# Mutations in a minibinder against a DUF892 family protein

The target was a DUF892 family protein from Micrococcaceae.

Target sequence: MPHNTIDQMTLHRYLGEHLLGSESGLNHFKAAHHTWAGTAYADRFESLHRQVKDDQADLKRIMDRLGCRQRPLARLLAPVAKLAGHANPFNPLRMRKLAAAQVQLDVLTGLLNAKLRMWQTLLLMLPHDPRLDQALLQDLSHRAESQISQLKALSDETWPERFAPQEHENQEERRR

Starting binder sequence: DDDDDEIYLAQVRFFLRMAVNNLEEVKKSGDPNSDESKQLLSQAIALLTVAVIMLDDFIEAKKKQ

Structure prediction before any mutation:
């Protein structure tokens, strides 16, 4: 017989906060895809956005199996649309690629690490809640680690573009 | 609108809470100069930066109402 020793109110609040944070994460990954659109990196940022979206869907399924009540407010979609309409702090920052791109990549990495910690926390709860799926949580953990590695690679590869805007000015000077 | 404001501020709170979690991990390690601690600190600063930007935008939007 299942024996649940985990504080359900705390667990549901924890997962609910991560679900809410995942909406912000999707918005930030979408902004990153926009930042790098038209570059060689565009498809890789889009792939990360879709992977994070798939992870959110799995989180929702896990929460449903745990009996977590999600807030009835438009499934969090309306606040995301309103946020995008009210303030877009990254539209003006596109003109200053160096600073915006550094902050953007660090935020995305921090969000992915927070997600990885959530999966690992759920893995620690496996002996206490039979509704948790070990294979799914291990897969989600591996997917998060892969996403972090992919972001690291993108950060390393975009370094010259983030720190070398003067290359175009040097070319203009040579053409005198 | 009150519900939208609550959702928006909860997202700000999430960024703040994740930054605090990172700082707590650095504190637990006892070694703020390790490579792991430096990553946690850098990520915490980024999370705080976004939280401040979002909060500033919220405050400015409320002044116009």
């Amino acid at each position: 017989m299942p024996h649940n020793t985990i504080d359900q109110m705390t667990l549901h609040r924890y997962l609910g906060e991560h679900l809410l944070g995942s909406e912000s994460g999707l918005n930030h990954f979408k902004a990153a895809h926009h930042t790098w659109a038209g570059t060689a990196y565009a498809d890789r940022f889009e792939s990360l956005h879709r992977q994070v979206k798939d992870d959110q869907a799995d989180l929702k399924r896990i929460m449903d199996r745990l009996g977590c009540r999600q807030r009835p407010l438009a499934r969090l979609l309306a606040p995301v649309a309103k946020l995008a309409g009210h303030a877009n702090p990254f539209n003006p920052l596109r003109m200053r690629k160096l600073a915006a791109a550094q902050v953007q990549l660090d935020v995305l990495t921090g969000l992915l690490n927070a997600k990885l910690r959530m999966w690992q926390t759920l893995l620690l709860m496996l002996p206490h809640d039979p509704r948790l799926d070990q294979a799914l949580l291990q897969d989600l953990s591996h997917r998060a680690e892969s996403q972090i590695s992919q972001l690291k690679a993108l950060s390393d590869e975009t370094w010259p573009e983030r720190f070398a805007p003067q290359e175009h000015e040097n070319q203009e000077e040579r053409r005198r | 609108d009150d519900d939208d404001d609550e959702i928006y501020l909860a997202q700000v709170r999430f960024f703040l809470r994740m930054a605090v979690n990172n700082l707590e991990e650095v504190k637990k390690s006892g070694d703020p100069n390790s490579d792991e601690s430096k990553q946690l600190l850098s990520q915490a600063i980024a999370l705080l930066t976004v939280a401040v930007i979002m909060l500033d935008d919220f405050i400015e939007a409320k002044k116009k109402q």

All structures and effects on binding described here were computed, and none was measured experimentally.

## Asp57His

The first variant, Asp57His in the binder's second helix, had reduced predicted binding compared with the starting design. Aspartate had rested against target Ala87. With the larger, mostly neutral histidine, the binder could not be placed reliably on the target, so it was unclear whether size or charge mattered.

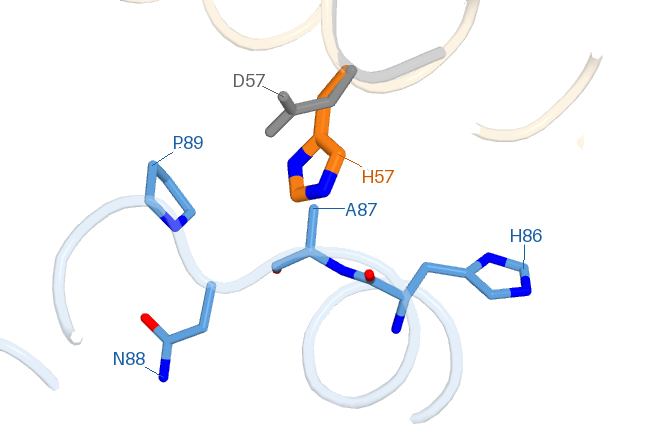
Asp57His overlaid on the earlier design's pose, with the old side chain gray, the new one orange, and target His86, Ala87, Asn88 and Pro89 blue. Here and below, any dashes link polar atoms that lie close in one sampled model; the text follows the consensus of the predictions, so the two can differ.

## Glu25Arg

Glu25Arg, in the first helix, reduced predicted binding. Glutamate had formed a salt bridge with target Arg117, and the variant had no dependable binding geometry. Replacing an attractive pair with two positive charges was the likely cause. The starting design was retained.

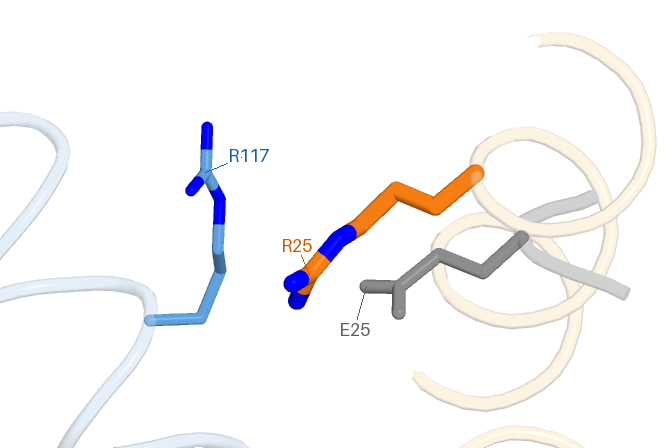
Glu25Arg beside target Arg117.

## Met18Val

Met18Val, in the first helix, greatly improved predicted binding. Methionine had lain against target His18 and Ala114, whereas valine touched only Ala114. Elsewhere, binder Phe15 gained contact with target Val107 and binder Ala46 with target Val103, while binder Ile53 left target Pro89. The shorter side chain may have let the helices settle more closely against this hydrophobic surface. The variant became the best design so far.

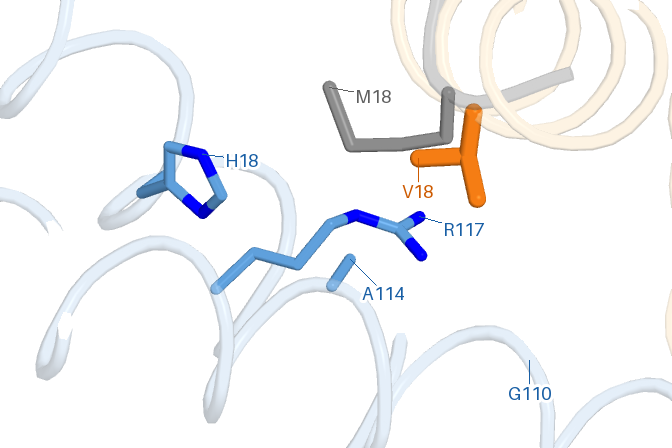
Met18Val with target His18, Gly110, Ala114 and Arg117.

## Leu47Phe/Val50Ser

With Leu47Phe/Val50Ser in the second helix, predicted binding was sharply reduced. Leucine had contacted target Leu111, and phenylalanine also reached Val107 and Gly110. Valine had packed against target Val107, but serine only grazed Val103 and Val107.

The binder shifted, separating its Phe15 from target Leu111 and breaking the hydrogen bonds from its Asn22 and Gln43 to target Arg117 and Asn113, respectively. Either the added bulk or a polar group in a hydrophobic patch could have been responsible. Neither mutation was kept.

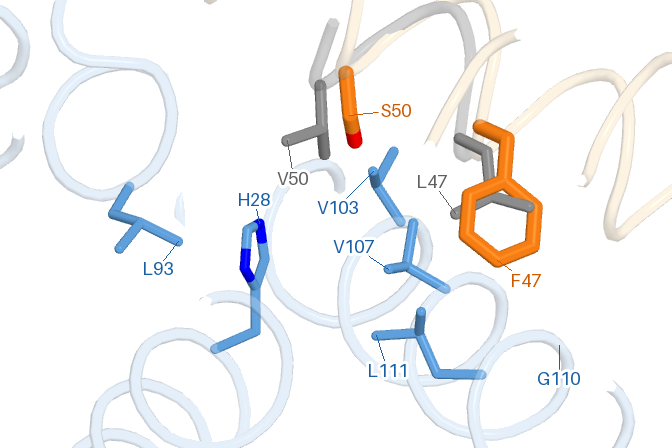
Leu47Phe/Val50Ser among target residues including Val103, Val107, Gly110 and Leu111.

## Met54Leu

Met54Leu, in the second helix, greatly reduced predicted binding and was discarded. Methionine had no consistent target contact in this design, yet leucine left the binder's placement uncertain. The contacts did not explain why such a conservative exchange cost so much.

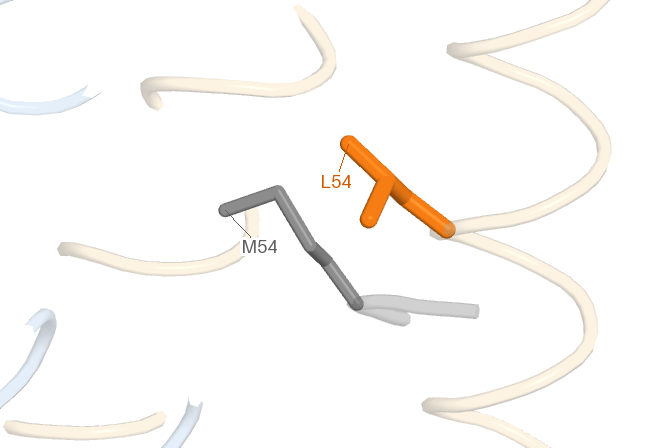
Met54Leu, with no target residue near enough to be drawn.

## Asp57His in the Met18Val background

When Asp57His was added to the design carrying Val18, predicted binding was strongly reduced. Here the second-helix aspartate had formed a salt bridge with target Arg94, and histidine again gave no reliable model of the complex. Loss of the negative charge may have contributed, although the mutation had also been unfavorable in the starting design, which lacked that bridge. Asp57 stayed.

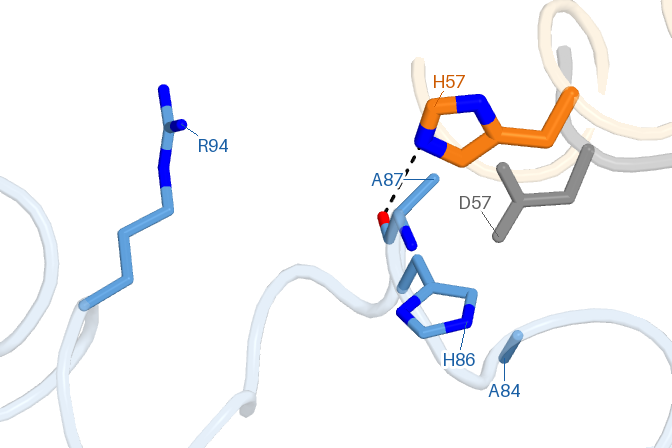
Asp57His with target Ala84, His86, Ala87 and Arg94.

## Arg17Gln

Arg17Gln, in the first helix, left predicted binding essentially unchanged. Arginine had formed a salt bridge with target Glu17, while glutamine found no lasting partner. Binder Arg13 took over the bridge, which probably offset the loss. The best design so far kept Arg17.

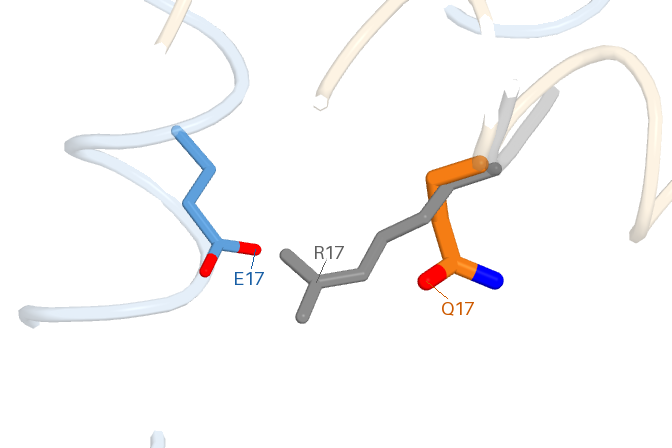
Arg17Gln near target Glu17.

## Leu47Arg/Ala61Gln

The second-helix pair Leu47Arg/Ala61Gln caused a large reduction in predicted binding and was dropped. Binder Leu47 had packed against target Leu111, whereas Ala61 had no regular contact. The variant could not be positioned with confidence. Burying a charge among hydrophobic residues is costly, which made arginine the likelier cause, but neither mutation was tested alone.

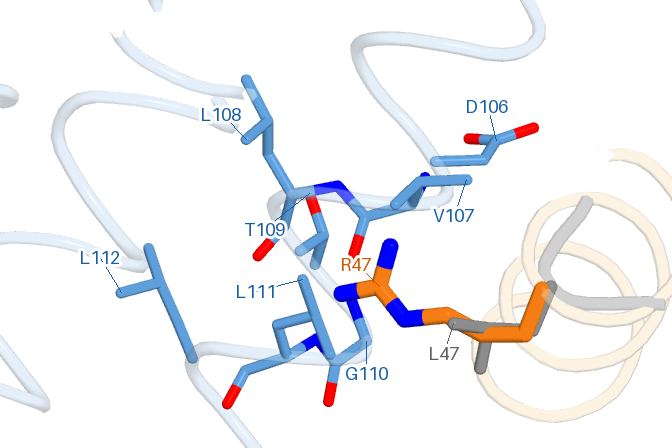
Leu47Arg overlaid on the earlier design's pose, beside target residues Asp106 through Leu112.

## Asp3Glu/Asn21Glu

Asp3Glu/Asn21Glu, both in the first helix, improved predicted binding. Binder Asp3 had lacked a stable partner, but glutamate, longer by one methylene group, formed a salt bridge with target Arg71. Binder Asn21 had only brushed target Arg117, and glutamate made a salt bridge there too. Either new charge pair could have supplied the gain, and both mutations passed into the best design so far.

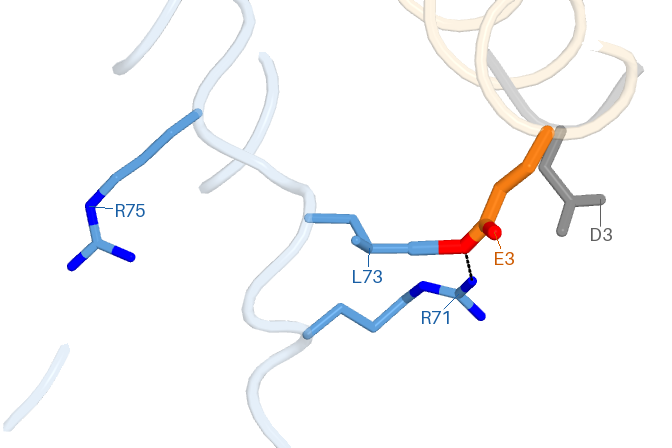
Asp3Glu with target Arg71, Leu73 and Arg75.

## Phe14Ile

Predicted binding was greatly reduced by Phe14Ile in the first helix. The phenylalanine ring had spread across target Glu17, His18, Gly21 and Leu111, and with isoleucine no well-defined binding mode emerged. Glycine leaves room on a helix surface for a broad ring, and the shorter, branched isoleucine probably could not fill that space. Phe14 was retained.

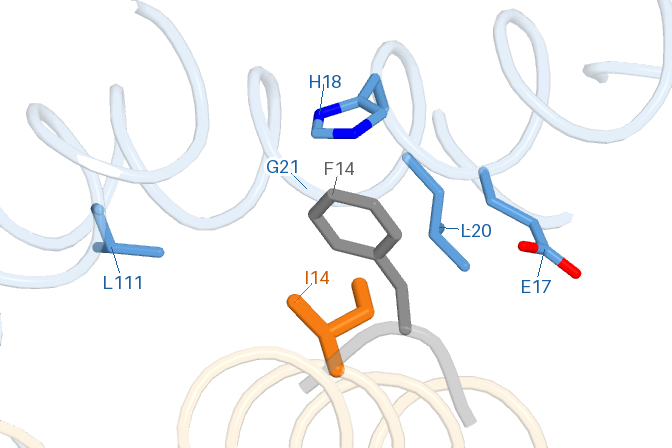
Phe14Ile with target Glu17, His18, Leu20, Gly21 and Leu111.

## Tyr8Arg

Tyr8Arg, in the first helix, improved predicted binding and gave the new best design so far. Tyrosine had touched target Leu83 in the starting design but by now had no persistent contact. Arginine packed against target Leu77, although it also came close to the positive charge of target Arg75. The hydrocarbon portion of arginine can cover a nonpolar surface, and this benefit may have outweighed the repulsion.

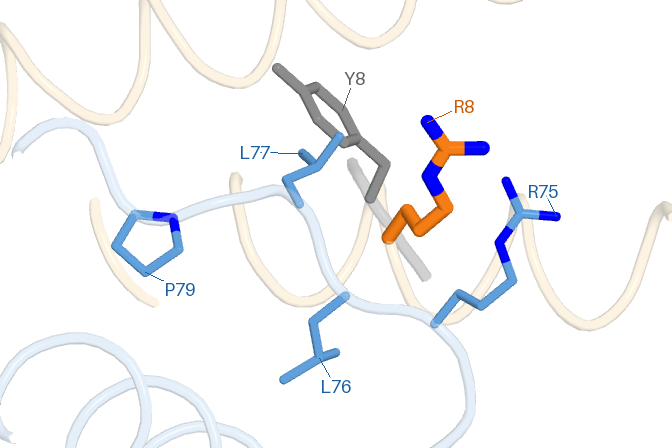
Tyr8Arg with target Arg75, Leu76, Leu77 and Pro79.

## Val12Leu/Met54Ile

Val12Leu/Met54Ile, with one mutation in each helix, reduced predicted binding and was set aside. Binder Val12 had lightly touched target Leu77 and binder Met54 had packed against it, but neither replacement held a target contact.

Binder Phe15 also lost target His28 and Val107. New contacts from binder Asp4, Ile7 and Ala46 to target Arg75, Leu76 and Val107, respectively, apparently did not compensate.

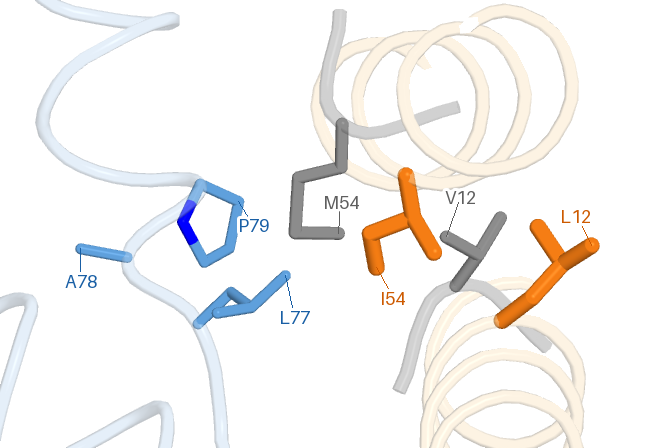
Val12Leu/Met54Ile near target Leu77, Ala78 and Pro79.

## Leu48Ala/Met54Leu

Combining Leu48Ala and Met54Leu in the second helix reduced predicted binding substantially, so neither was kept. Binder position 48 made no sustained target contact before or after, while position 54 lost its packing against target Leu77. Met54Leu alone had been damaging in an earlier design and could have accounted for this result, although alanine might also have loosened the binder's own packing.

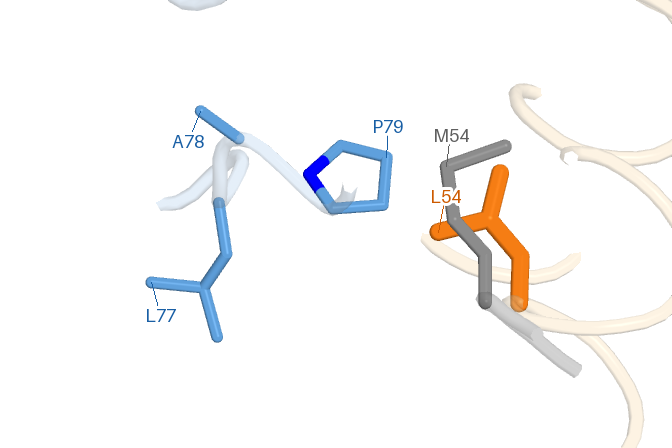
Met54Leu near target Leu77, Ala78 and Pro79.

## Val12Ile/Met54Leu

Val12Ile/Met54Leu, spanning both helices, showed reduced predicted binding and was not carried forward. Both positions lost touch with target Leu77. Binder Ile7 gained target Leu76, while binder Phe15 lost target Val107.

Every variant lacking Met54 had fared worse, suggesting that its flexible, unbranched chain fitted better than a branched one. Contact with target Leu77 could not be the whole explanation, because methionine had mattered before that contact appeared.

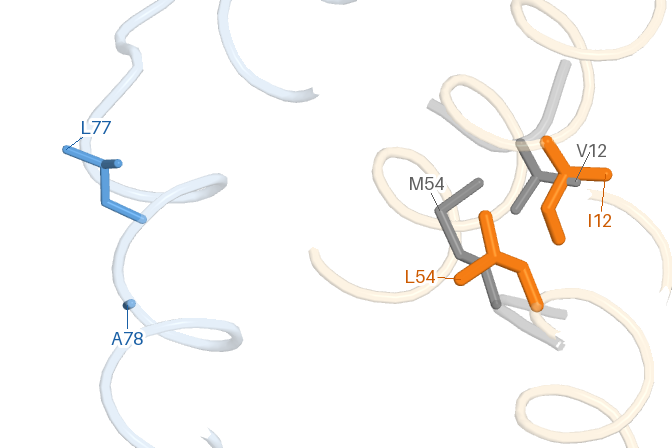
Val12Ile/Met54Leu beside target Leu77 and Ala78.

## Gln43Asn

Gln43Asn, in the second helix, sharply reduced predicted binding. Both amides packed against target Thr109 and Gly110, but only the longer glutamine hydrogen-bonded to target Asn113. Binder Glu21 and Asn22 also lost their links to target Arg117, while binder Gln39 gained a hydrogen bond to target Asp106. Removing one methylene group thus seemed to disturb polar interactions on both helices, and Gln43 was kept.

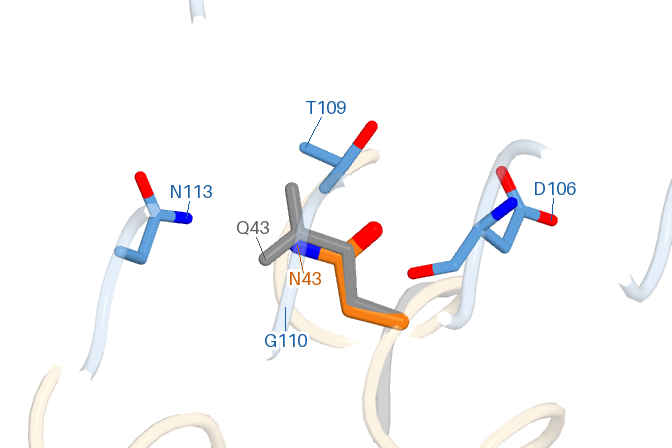
Gln43Asn with target Asp106, Thr109, Gly110 and Asn113.

## Ile53Glu

After Ile53Glu in the second helix, predicted binding was about the same. Isoleucine had rested on target Pro89, whereas glutamate made no consistent contact. A new salt bridge from binder Glu3 to target Arg75 and packing of binder Ala46 against target Val107 may have balanced the loss. The mutation was not adopted.

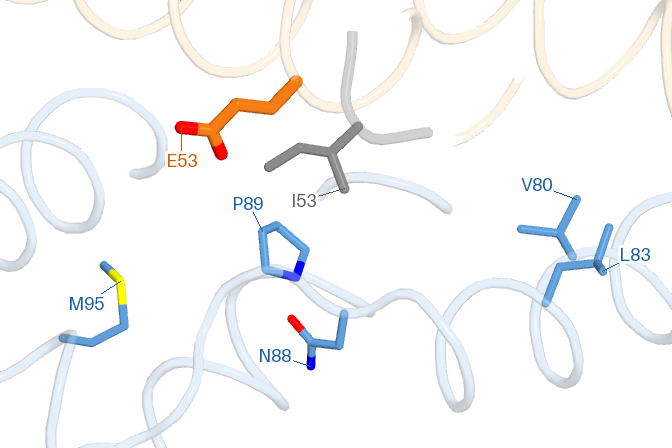
Ile53Glu with target Val80, Leu83, Asn88, Pro89 and Met95.

## Ala10Gly/Asp35Pro

Ala10Gly in the first helix, together with Asp35Pro in the second, reduced predicted binding. Alanine and glycine both skimmed target Leu20, and neither residue at position 35 engaged the target, so the contacts offered no explanation. Glycine and, depending on its location, proline can destabilize helices, making an effect on the binder's fold possible. Both mutations were discarded.

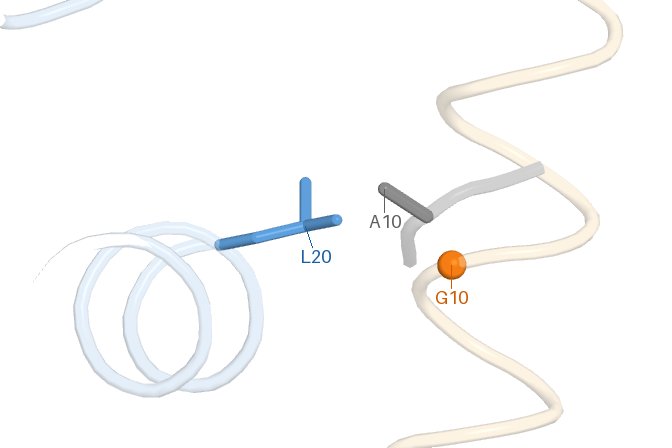
Ala10Gly beside target Leu20.

## Asp4Glu/Asn22Leu

The first-helix pair Asp4Glu/Asn22Leu greatly reduced predicted binding and was not kept. Binder Asp4 had made glancing contact with target Ala74 and Arg75, and glutamate formed a salt bridge with Arg75. Binder Asn22 had hydrogen-bonded to target Arg117, whereas leucine, whose side chain cannot do so, only brushed target Gly110 and Asn113. The lost hydrogen bond was a plausible cause, although the two mutations were not separated.

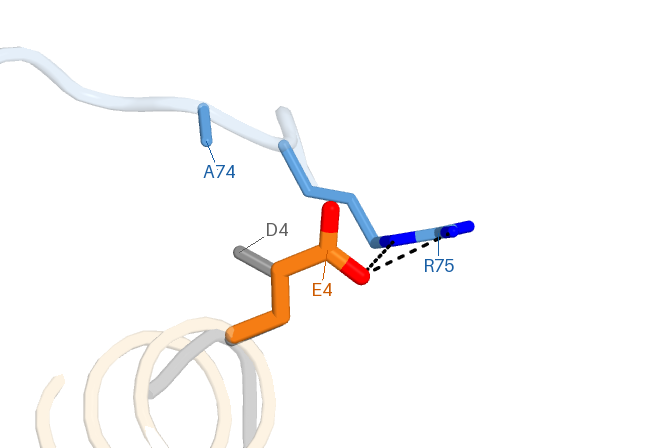
Asp4Glu with target Ala74 and Arg75.

## Asp3Glu/Tyr8Arg/Met18Val/Asn21Glu

The best design overall carried Asp3Glu/Tyr8Arg/Met18Val/Asn21Glu. Its predicted binding was greatly improved over the start, and its interface was modelled with confidence.

Final binder sequence: DDEDDEIRLAQVRFFLRVAVENLEEVKKSGDPNSDESKQLLSQAIALLTVAVIMLDDFIEAKKKQ

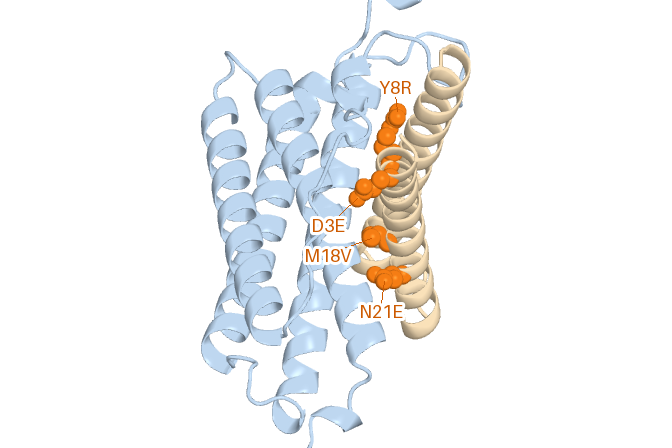
The whole final complex, with the target pale blue, the binder pale orange, and side chains that differ from the start as orange spheres.

## What this target wants from a binder

The predictions favored a closely fitted hydrophobic center. Binder Phe14 and Phe15 covered the surface around target Gly21, Ser24, His28 and Leu111, while binder Ala46, Leu47 and Val50 met the patch around target Val103, Val107 and Leu111. Position 14 preferred its aromatic ring to isoleucine, and position 18, facing target Ala114, preferred compact valine to methionine. At the target loop containing Leu77, binder Arg8 and Met54 offered long, flexible side chains, and binder Gln11 hydrogen-bonded to the backbone.

Around this center, the predictions favored polar side chains able to reach their partners. Binder Glu21, Asn22 and Glu25 converged on target Arg117, binder Glu3 paired with target Arg71, and binder Gln43 reached target Asn113. Binder positions 17 and 53 were more forgiving, accepting glutamine and glutamate, respectively.

Single mutations argued against a positive charge at binder position 25, a shorter amide at 43, leucine at 54 and histidine at 57. With less certainty, paired mutations argued against bulk or charge at 47, a small polar residue at 50, a hydrophobic residue at 22, and glycine or proline in the helices. Chemical similarity alone was a poor guide, since even small changes in length or branching could greatly reduce predicted binding.